The target is a GYD domain-containing protein from Actinomycetes.

Target sequence: MPAEVHAVGVIRMAVVHAALGGEQKEDSDRSDYRDVGERRTPMPKYLFRVKLTVDGLKGLLKEGAAARREVVERMVQSLDGRLESIYWAFGEDDVYVTVEMPDNTSAAAMGLVTSAAGGVRTSTVVLLTPEEIDEAVRRQVEYRAPGA

Starting antibody Fv, numbered sequentially along each chain: VH: EVKLHQSGAELVNPGASVKISCKAPGYAFTFDLMEWVKQRPGHGLEWIGEIIPAIGKTNYNEKFKDKATFTADTSSNTAYMQLSSLTSDDSAVYYCAKDVFMYWGQGTTVTVSS VL: DIELTQSPSSMYASLGERVTITCKASQDIKDRLNWFQQKPGKSPKTLIYHTSLLLDGVPSRFSGSGSGQDYSLIISSLEFEDMGIYYCLQGYNRRHTFGGGTKLELK

Predicted structure:
Amino acid sequence: MPAEVHAVGVIRMAVVHAALGGEQKEDSDRSDYRDVGERRTPMPKYLFRVKLTVDGLKGLLKEGAAARREVVERMVQSLDGRLESIYWAFGEDDVYVTVEMPDNTSAAAMGLVTSAAGGVRTSTVVLLTPEEIDEAVRRQVEYRAPGA
Amino acid sequence: EVKLHQSGAELVNPGASVKISCKAPGYAFTFDLMEWVKQRPGHGLEWIGEIIPAIGKTNYNEKFKDKATFTADTSSNTAYMQLSSLTSDDSAVYYCAKDVFMYWGQGTTVTVSS
Amino acid sequence: DIELTQSPSSMYASLGERVTITCKASQDIKDRLNWFQQKPGKSPKTLIYHTSLLLDGVPSRFSGSGSGQDYSLIISSLEFEDMGIYYCLQGYNRRHTFGGGTKLELK
Repeated sequence: MPAEVHAVGVIRMAVVHAALGGEQKEDSDRSDYRDVGERRTPMPKYLFRVKLTVDGLKGLLKEGAAARREVVERMVQSLDGRLESIYWAFGEDDVYVTVEMPDNTSAAAMGLVTSAAGGVRTSTVVLLTPEEIDEAVRRQVEYRAPGA
Repeated sequence: EVKLHQSGAELVNPGASVKISCKAPGYAFTFDLMEWVKQRPGHGLEWIGEIIPAIGKTNYNEKFKDKATFTADTSSNTAYMQLSSLTSDDSAVYYCAKDVFMYWGQGTTVTVSS
Repeated sequence: DIELTQSPSSMYASLGERVTITCKASQDIKDRLNWFQQKPGKSPKTLIYHTSLLLDGVPSRFSGSGSGQDYSLIISSLEFEDMGIYYCLQGYNRRHTFGGGTKLELK
């Protein structure tokens, strides 16, 4: 532990608070999704930004990236998700994983378990498709600047 | 080379239960999966199921869901499979495997006496 | 369940021979096919992940290929130590399934 301190890249990634609406006023919309009887909406997408601890890096060096890819895919499948991409990087974060997960709870389960287990630290970014962004652009939003 | 260590061979009576242990080395990826596999002579490899120890989530092959029960102790890096209501068809070698079969145990022979 | 059919179920081959073992899935498994080797009296050993990714320490004479429903394991030049049983496994869905195995014996 005293020797882990080197030039640590701070995990920054701006704001990851897109899911705040989930705790506030989502009650009325979730029932409509179930009433259709057939799911036609694509699963939500997430980006996991992963930083390896010293122990995590040692594990990667011993096991290799091919094996870690298999483990990540299996874990995502066990949570009813689909692994879209995984890449190791040279930057502030060490691994970038994109997934489709059934819901925020499944994505949270993966993020919390992997972060709490040691070896890695993760942060989760909700990803939106161009179609979802276009829907957001079409919505009417009333805004009043502070002091206006 | 990393090796999983399984508990020793078992000779048991029909109708009994056995619990096989599988100890993994303690390194950083505790969100791993532990797989269980059955091998009878002439029957090849059969996937029994898996557990994600960190959250206790199990996924059983339907054929074995009333036969096998998985547990894990993350503090000791040990996974367990209990086989219940044993019959002669359960006589086999049982393997644990970690990280989508990256590492395999040495196998545990279970013999159900007739 | 997704069925995997391995062919042949057994074969004899000579040292130095090119050996091909096939695995056919009952549906498209999107390259999620792994290969294993089990030598007599030993635990299985993983050779290949995801159709063609050789694990570290696996000799380069082993290779894998395929797509969709049809996959192959190739040993470019058979060596004595390659005797054993070879299994494929699909990782496409939550219910892993193994192929029936291919026993490889030296002439």

All structures and binding effects described here are computed predictions that only experiments could confirm.

## Mutant 1

The mutation is light-chain arginine 94 to asparagine, in CDR-L3. The arginine forms a salt bridge with target Asp80, rests against Gln77 and makes a backbone hydrogen bond to Arg74. This mutant is expected to be a weaker binder than the starting design. The pose shifts, and Asn94 keeps the backbone bond but offers Asp80 only a hydrogen bond. Losing both charge pairing and packing probably explains the cost.

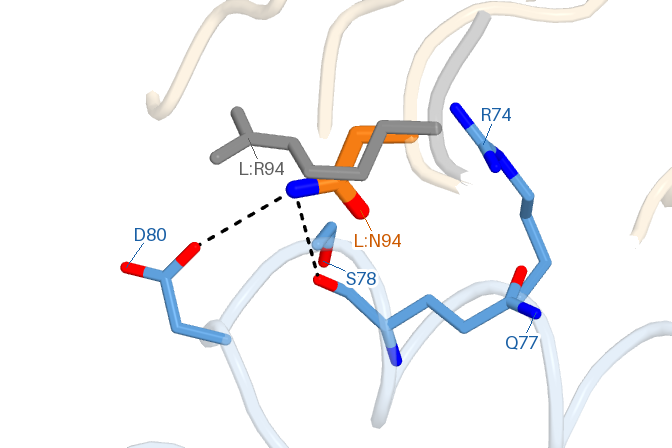
Light-chain arginine 94 (gray) to asparagine (orange), with target Arg74, Gln77 and Asp80 in blue. Each close-up shows one of several predicted models, with close polar atoms joined by dashes; only those that persist from model to model count as bonds in the text.

## Mutant 2

Light-chain Tyr92, whose backbone hydrogen-bonds to target Gln77, becomes proline. The change is expected to hurt greatly. No reliable pose emerges, so the new contacts are unknown, but proline's rigid backbone may distort CDR-L3.

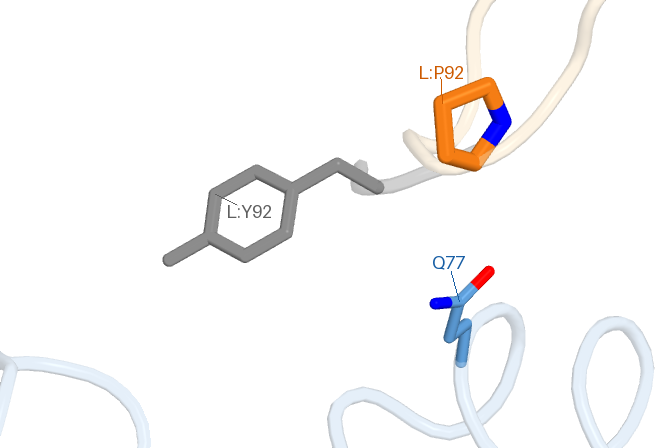
Light-chain tyrosine 92 to proline, with target Gln77.

## Mutant 3

Heavy-chain isoleucine 55 to phenylalanine alters a CDR-H2 residue that touches target Val113. Predicted binding is essentially unchanged, and the starting design remains the current lead. The ring also reaches target Met75, Leu79 and Met110, but this wider hydrophobic contact brings no evident benefit.

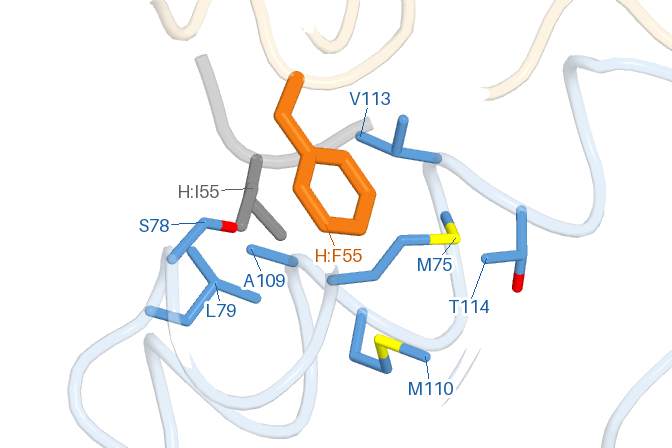
Heavy-chain isoleucine 55 to phenylalanine, with target Met75, Leu79, Met110 and Val113.

## Mutant 4

In CDR-H1, heavy-chain Phe29 lies against target Gly59 and is replaced by tyrosine. The result is expected to be a stronger binder and becomes the current lead. Tyr29 packs against target Asp55, Lys58 and Lys62 instead. A ring with a polar hydroxyl plausibly suits this charged surface better.

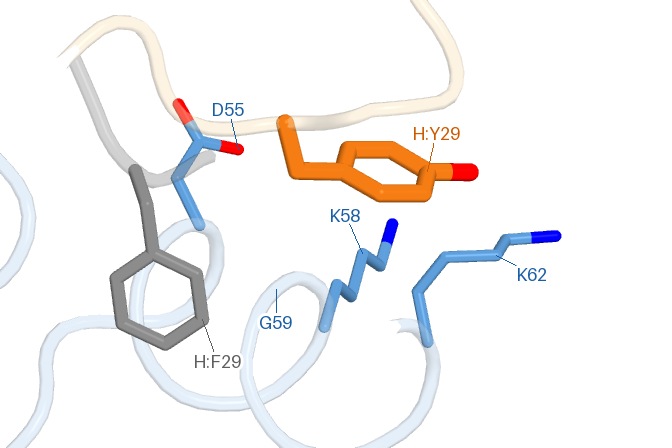
Heavy-chain phenylalanine 29 to tyrosine, with target Asp55, Lys58, Gly59 and Lys62 and the old binder overlaid on the new pose.

## Mutant 5

Three heavy-chain mutations are combined: tyrosine 27 to methionine, isoleucine 55 to asparagine and lysine 98 to threonine. On the target, Tyr27 grazes Lys62, Ile55 touches Val113 and Lys98 forms a salt bridge with Glu63. The combination is expected to be a much weaker binder.

Met27 and Asn55 keep similar contacts, but Thr98 has no lasting partner. The pose shifts, and heavy-chain Tyr29 trades target Lys58 for Arg68. The lost salt bridge and a polar residue on a hydrophobic patch are both plausible causes.

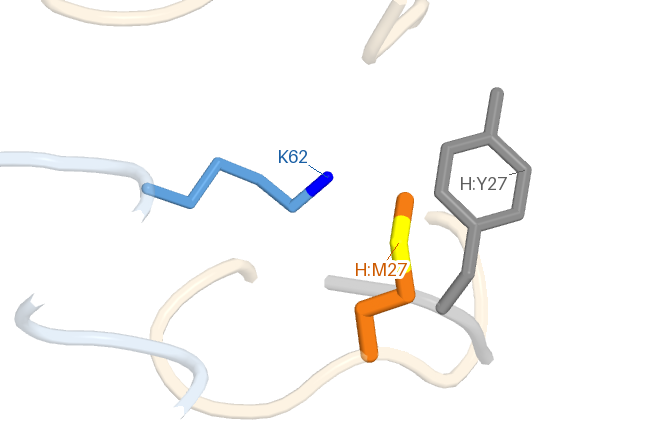
Heavy-chain tyrosine 27 to methionine, with target Lys62 and the old binder overlaid on the new pose.

## Mutant 6

Light-chain asparagine 93 to serine changes a residue whose backbone hydrogen-bonds to target Arg74. This is expected to hurt. The bond survives, but the pose shifts, and heavy-chain Tyr29, Asp32 and Ala54 lose contact with target Lys58, Met75 and Ala117, respectively. The local contacts do not explain why.

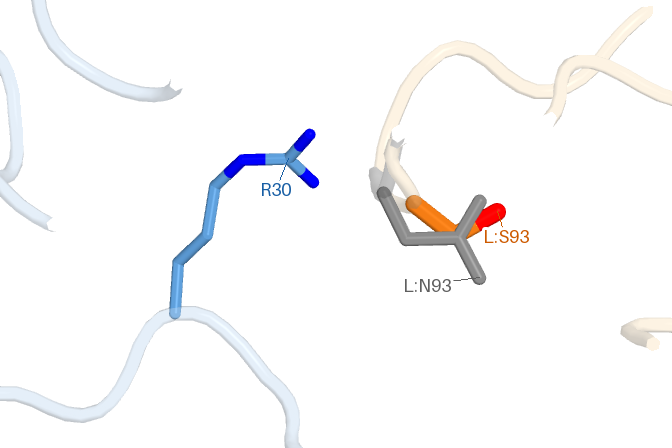
Light-chain asparagine 93 to serine, with target Arg30 and the old binder overlaid on the new pose.

## Mutant 7

Light-chain tyrosine 92 to tryptophan enlarges the residue that makes a backbone bond to target Gln77. A weaker binder is expected. Trp92 loses the bond and only brushes target Gln77 and Arg82, while the shifted pose separates light-chain Tyr49 from target Ala67. The larger ring may not fit the original arrangement.

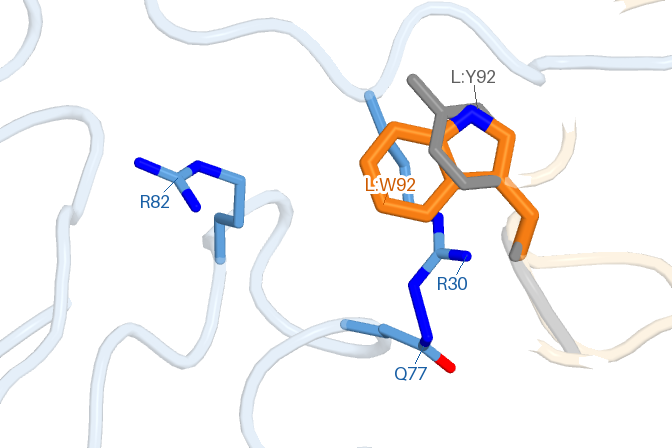
Light-chain tyrosine 92 to tryptophan, with target Arg30, Gln77 and Arg82 and the old binder overlaid on the new pose.

## Mutant 8

Light-chain Tyr92, the backbone partner of target Gln77, now becomes glutamine. This mutant is expected to be a far weaker binder. The backbone bond persists, yet the pose moves and heavy-chain Asp32 and Ile52 lose their packing against target Met75. Taken with proline and tryptophan, this suggests that tyrosine's particular shape helps position the loop.

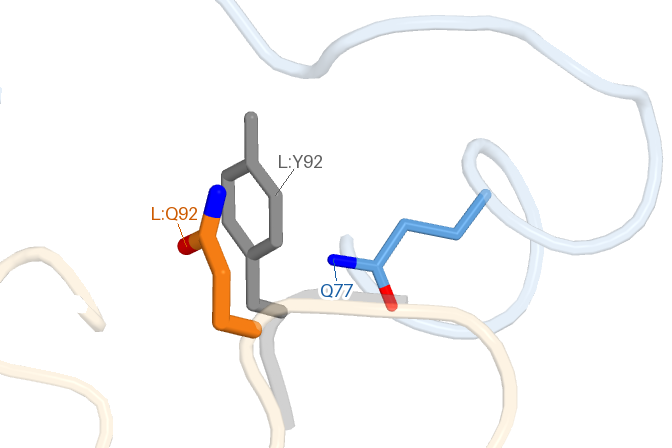
Light-chain tyrosine 92 to glutamine, with target Gln77.

## Mutant 9

This mutant combines heavy-chain tyrosine 27 to glycine, heavy-chain valine 100 to isoleucine and light-chain leucine 55 to phenylalanine. Tyr27 and Leu55 only skim target Lys62 and Ala66, respectively, whereas Val100 sits against target Glu70, Val71 and Arg74. Together the mutations are expected to hurt severely. No dependable pose is found. Crowding at position 100 or a loosened CDR-H1 could contribute, but no mutation can be singled out.

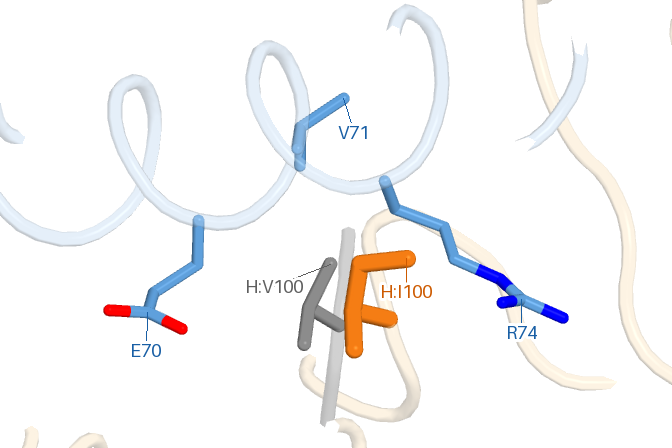
Heavy-chain valine 100 to isoleucine, with target Glu70, Val71 and Arg74.

## Mutant 10

Light-chain His96, which both hydrogen-bonds to and packs against target Arg74, is changed to methionine. The mutation is expected to help, and it joins heavy-chain Tyr29 in the current lead. Met96 keeps the packing without the hydrogen bond. A flexible, nonpolar side chain may fit better along the arginine, whose charge can pair with heavy-chain Glu50.

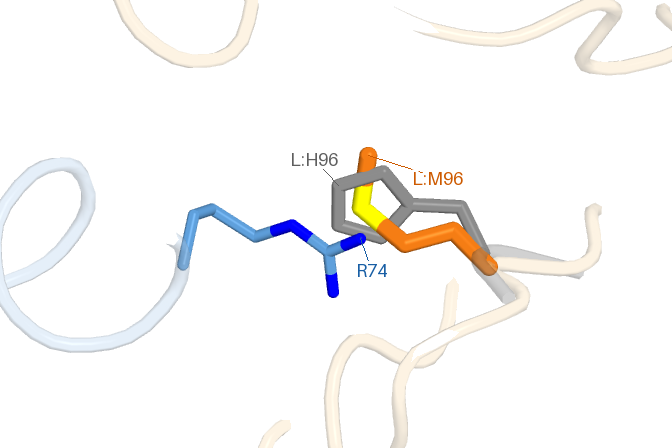
Light-chain histidine 96 to methionine, with target Arg74 and the old binder overlaid on the new pose.

## Mutant 11

Heavy-chain tyrosine 27 to lysine and lysine 98 to threonine accompany light-chain arginine 94 to glycine. Tyr27 rests on target Lys62, and Lys98 pairs with target Glu63. Arg94 pairs with target Asp80, packs against Gln77 and Ser78, and bonds to Arg74 through its backbone. The mutant is expected to be a weaker binder.

Of these contacts, only the backbone bond survives. The pose shifts, and light-chain Asn93 loses its own bond to target Arg74. The missing salt bridges are a likely cause, though their separate effects are unresolved.

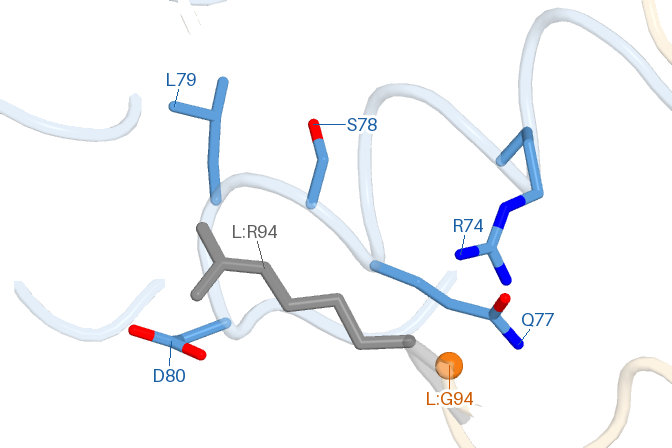
Light-chain arginine 94 to glycine, with target Arg74, Gln77, Ser78 and Asp80.

## Mutant 12

Heavy-chain alanine 28 to asparagine alters a residue with no consistent target contact. It is expected neither to help nor to hurt appreciably, and is not retained. Asn28 makes only glancing contact with target Asp55 and Ala117, while heavy-chain Tyr29 gains packing against Asp55. The position seems too peripheral for this change to matter.

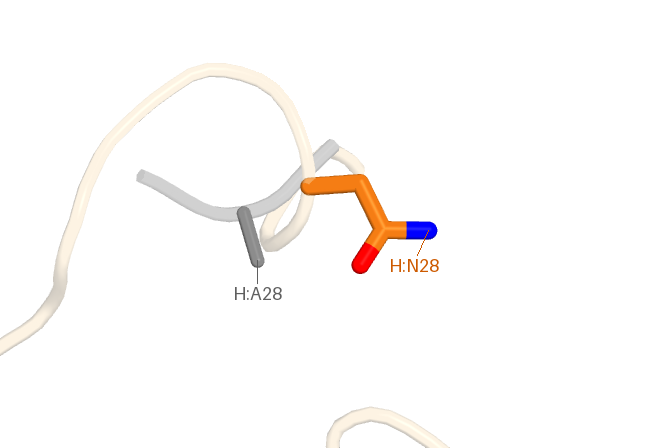
Heavy-chain alanine 28 to asparagine, with the old binder overlaid on the new pose and no target residue near enough to draw.

## Mutant 13

In CDR-L1, light-chain Asn34 hydrogen-bonds to target Glu70 and is mutated to aspartate. The substitution is expected to hurt. Asp34 places a negative charge beside the glutamate, so repulsion probably replaces the hydrogen bond. Nearby contacts also rearrange, with heavy-chain Val100 leaving target Val71 and light-chain Tyr49 leaving target Ala67.

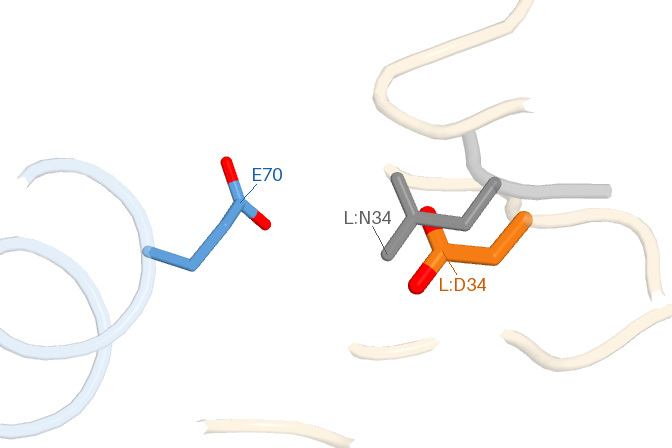
Light-chain asparagine 34 to aspartate, with target Glu70.

## Mutant 14

Heavy-chain isoleucine 55 to leucine and tyrosine 103 to phenylalanine are combined with light-chain asparagine 93 to serine. On the target, Ile55 touches Val113, Tyr103 lies against Glu63 and Asn93 makes its backbone bond to Arg74. This mutant is expected to be a stronger binder, and all three mutations enter the current lead.

Leu55 reaches target Met75 and Leu79 as well as Val113. Phe103 and Ser93 preserve the earlier contacts, while light-chain Gly91 loses its backbone bond to target Gln77. Leucine may fit the hydrophobic patch well, but phenylalanine also reached these residues without benefit, and Ser93 alone was unfavorable in an earlier lead. The gain can be credited only to the combination.

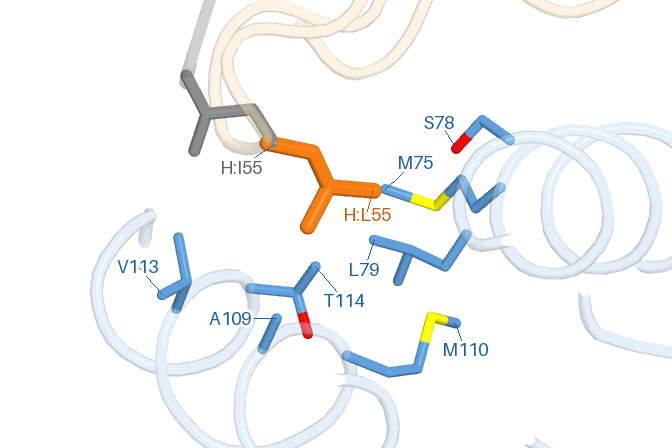
Heavy-chain isoleucine 55 to leucine, with target Met75, Leu79 and Val113 and the old binder overlaid on the new pose.

## Mutant 15

Heavy-chain asparagine 59 to tyrosine replaces a CDR-H2 residue in marginal contact with target Arg74. The result is expected to be a weaker binder. Tyr59 finds no steady partner, and heavy-chain Tyr29 loses target Lys62. Light-chain Arg94 gives up its salt bridge with target Asp80 and approaches the like-charged Arg74, suggesting that the bulky ring disturbs its surroundings.

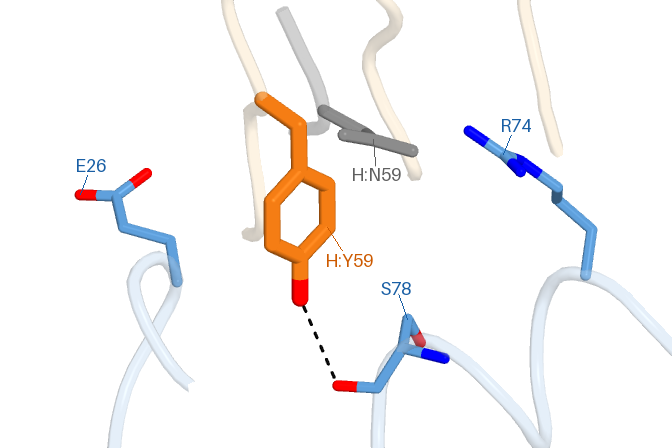
Heavy-chain asparagine 59 to tyrosine, with target Glu26, Arg74 and Ser78.

## Final design

The best design is mutant 14, which carries heavy-chain Tyr29, Leu55 and Phe103 with light-chain Ser93 and Met96. It has a confidently modelled interface and is expected to be a much stronger binder than the starting design.

Final sequence: VH: EVKLHQSGAELVNPGASVKISCKAPGYAYTFDLMEWVKQRPGHGLEWIGEIIPALGKTNYNEKFKDKATFTADTSSNTAYMQLSSLTSDDSAVYYCAKDVFMFWGQGTTVTVSS VL: DIELTQSPSSMYASLGERVTITCKASQDIKDRLNWFQQKPGKSPKTLIYHTSLLLDGVPSRFSGSGSGQDYSLIISSLEFEDMGIYYCLQGYSRRMTFGGGTKLELK

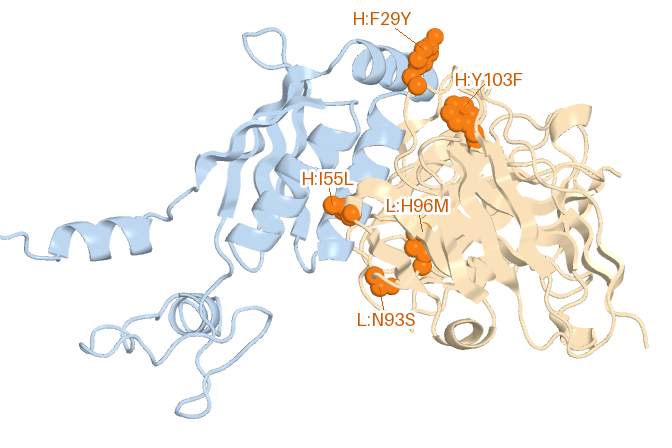
The final complex, with the target pale blue, the binder pale orange and side chains that differ from the start shown as orange spheres.

The predictions favor a binder that complements the charges on the target's helical face. Heavy-chain Lys98 pairs with target Glu63, Asp32 and Asp99 with Arg68, and Glu50 with Arg74. Light-chain Arg32 and Arg94 pair with target Glu73 and Asp80, while neutral Asn34 hydrogen-bonds to Glu70.

For packing, they favor tyrosine at heavy-chain 29, against target Asp55, Lys58 and Lys62, and methionine at light-chain 96, along target Arg74. Nonpolar heavy-chain Leu55 covers target Met75, Leu79 and Val113, and Val100 lies against Glu70 and Val71. Light-chain positions 92 to 94 supply backbone bonds to target Gln77 and Arg74, with tyrosine preferred at 92.

The predictions argue against removing the salt bridges to target Asp80 and Glu63, though the latter is removed only in combination with other changes. They also disfavor an acid beside target Glu70 and a bulky ring at heavy-chain 59.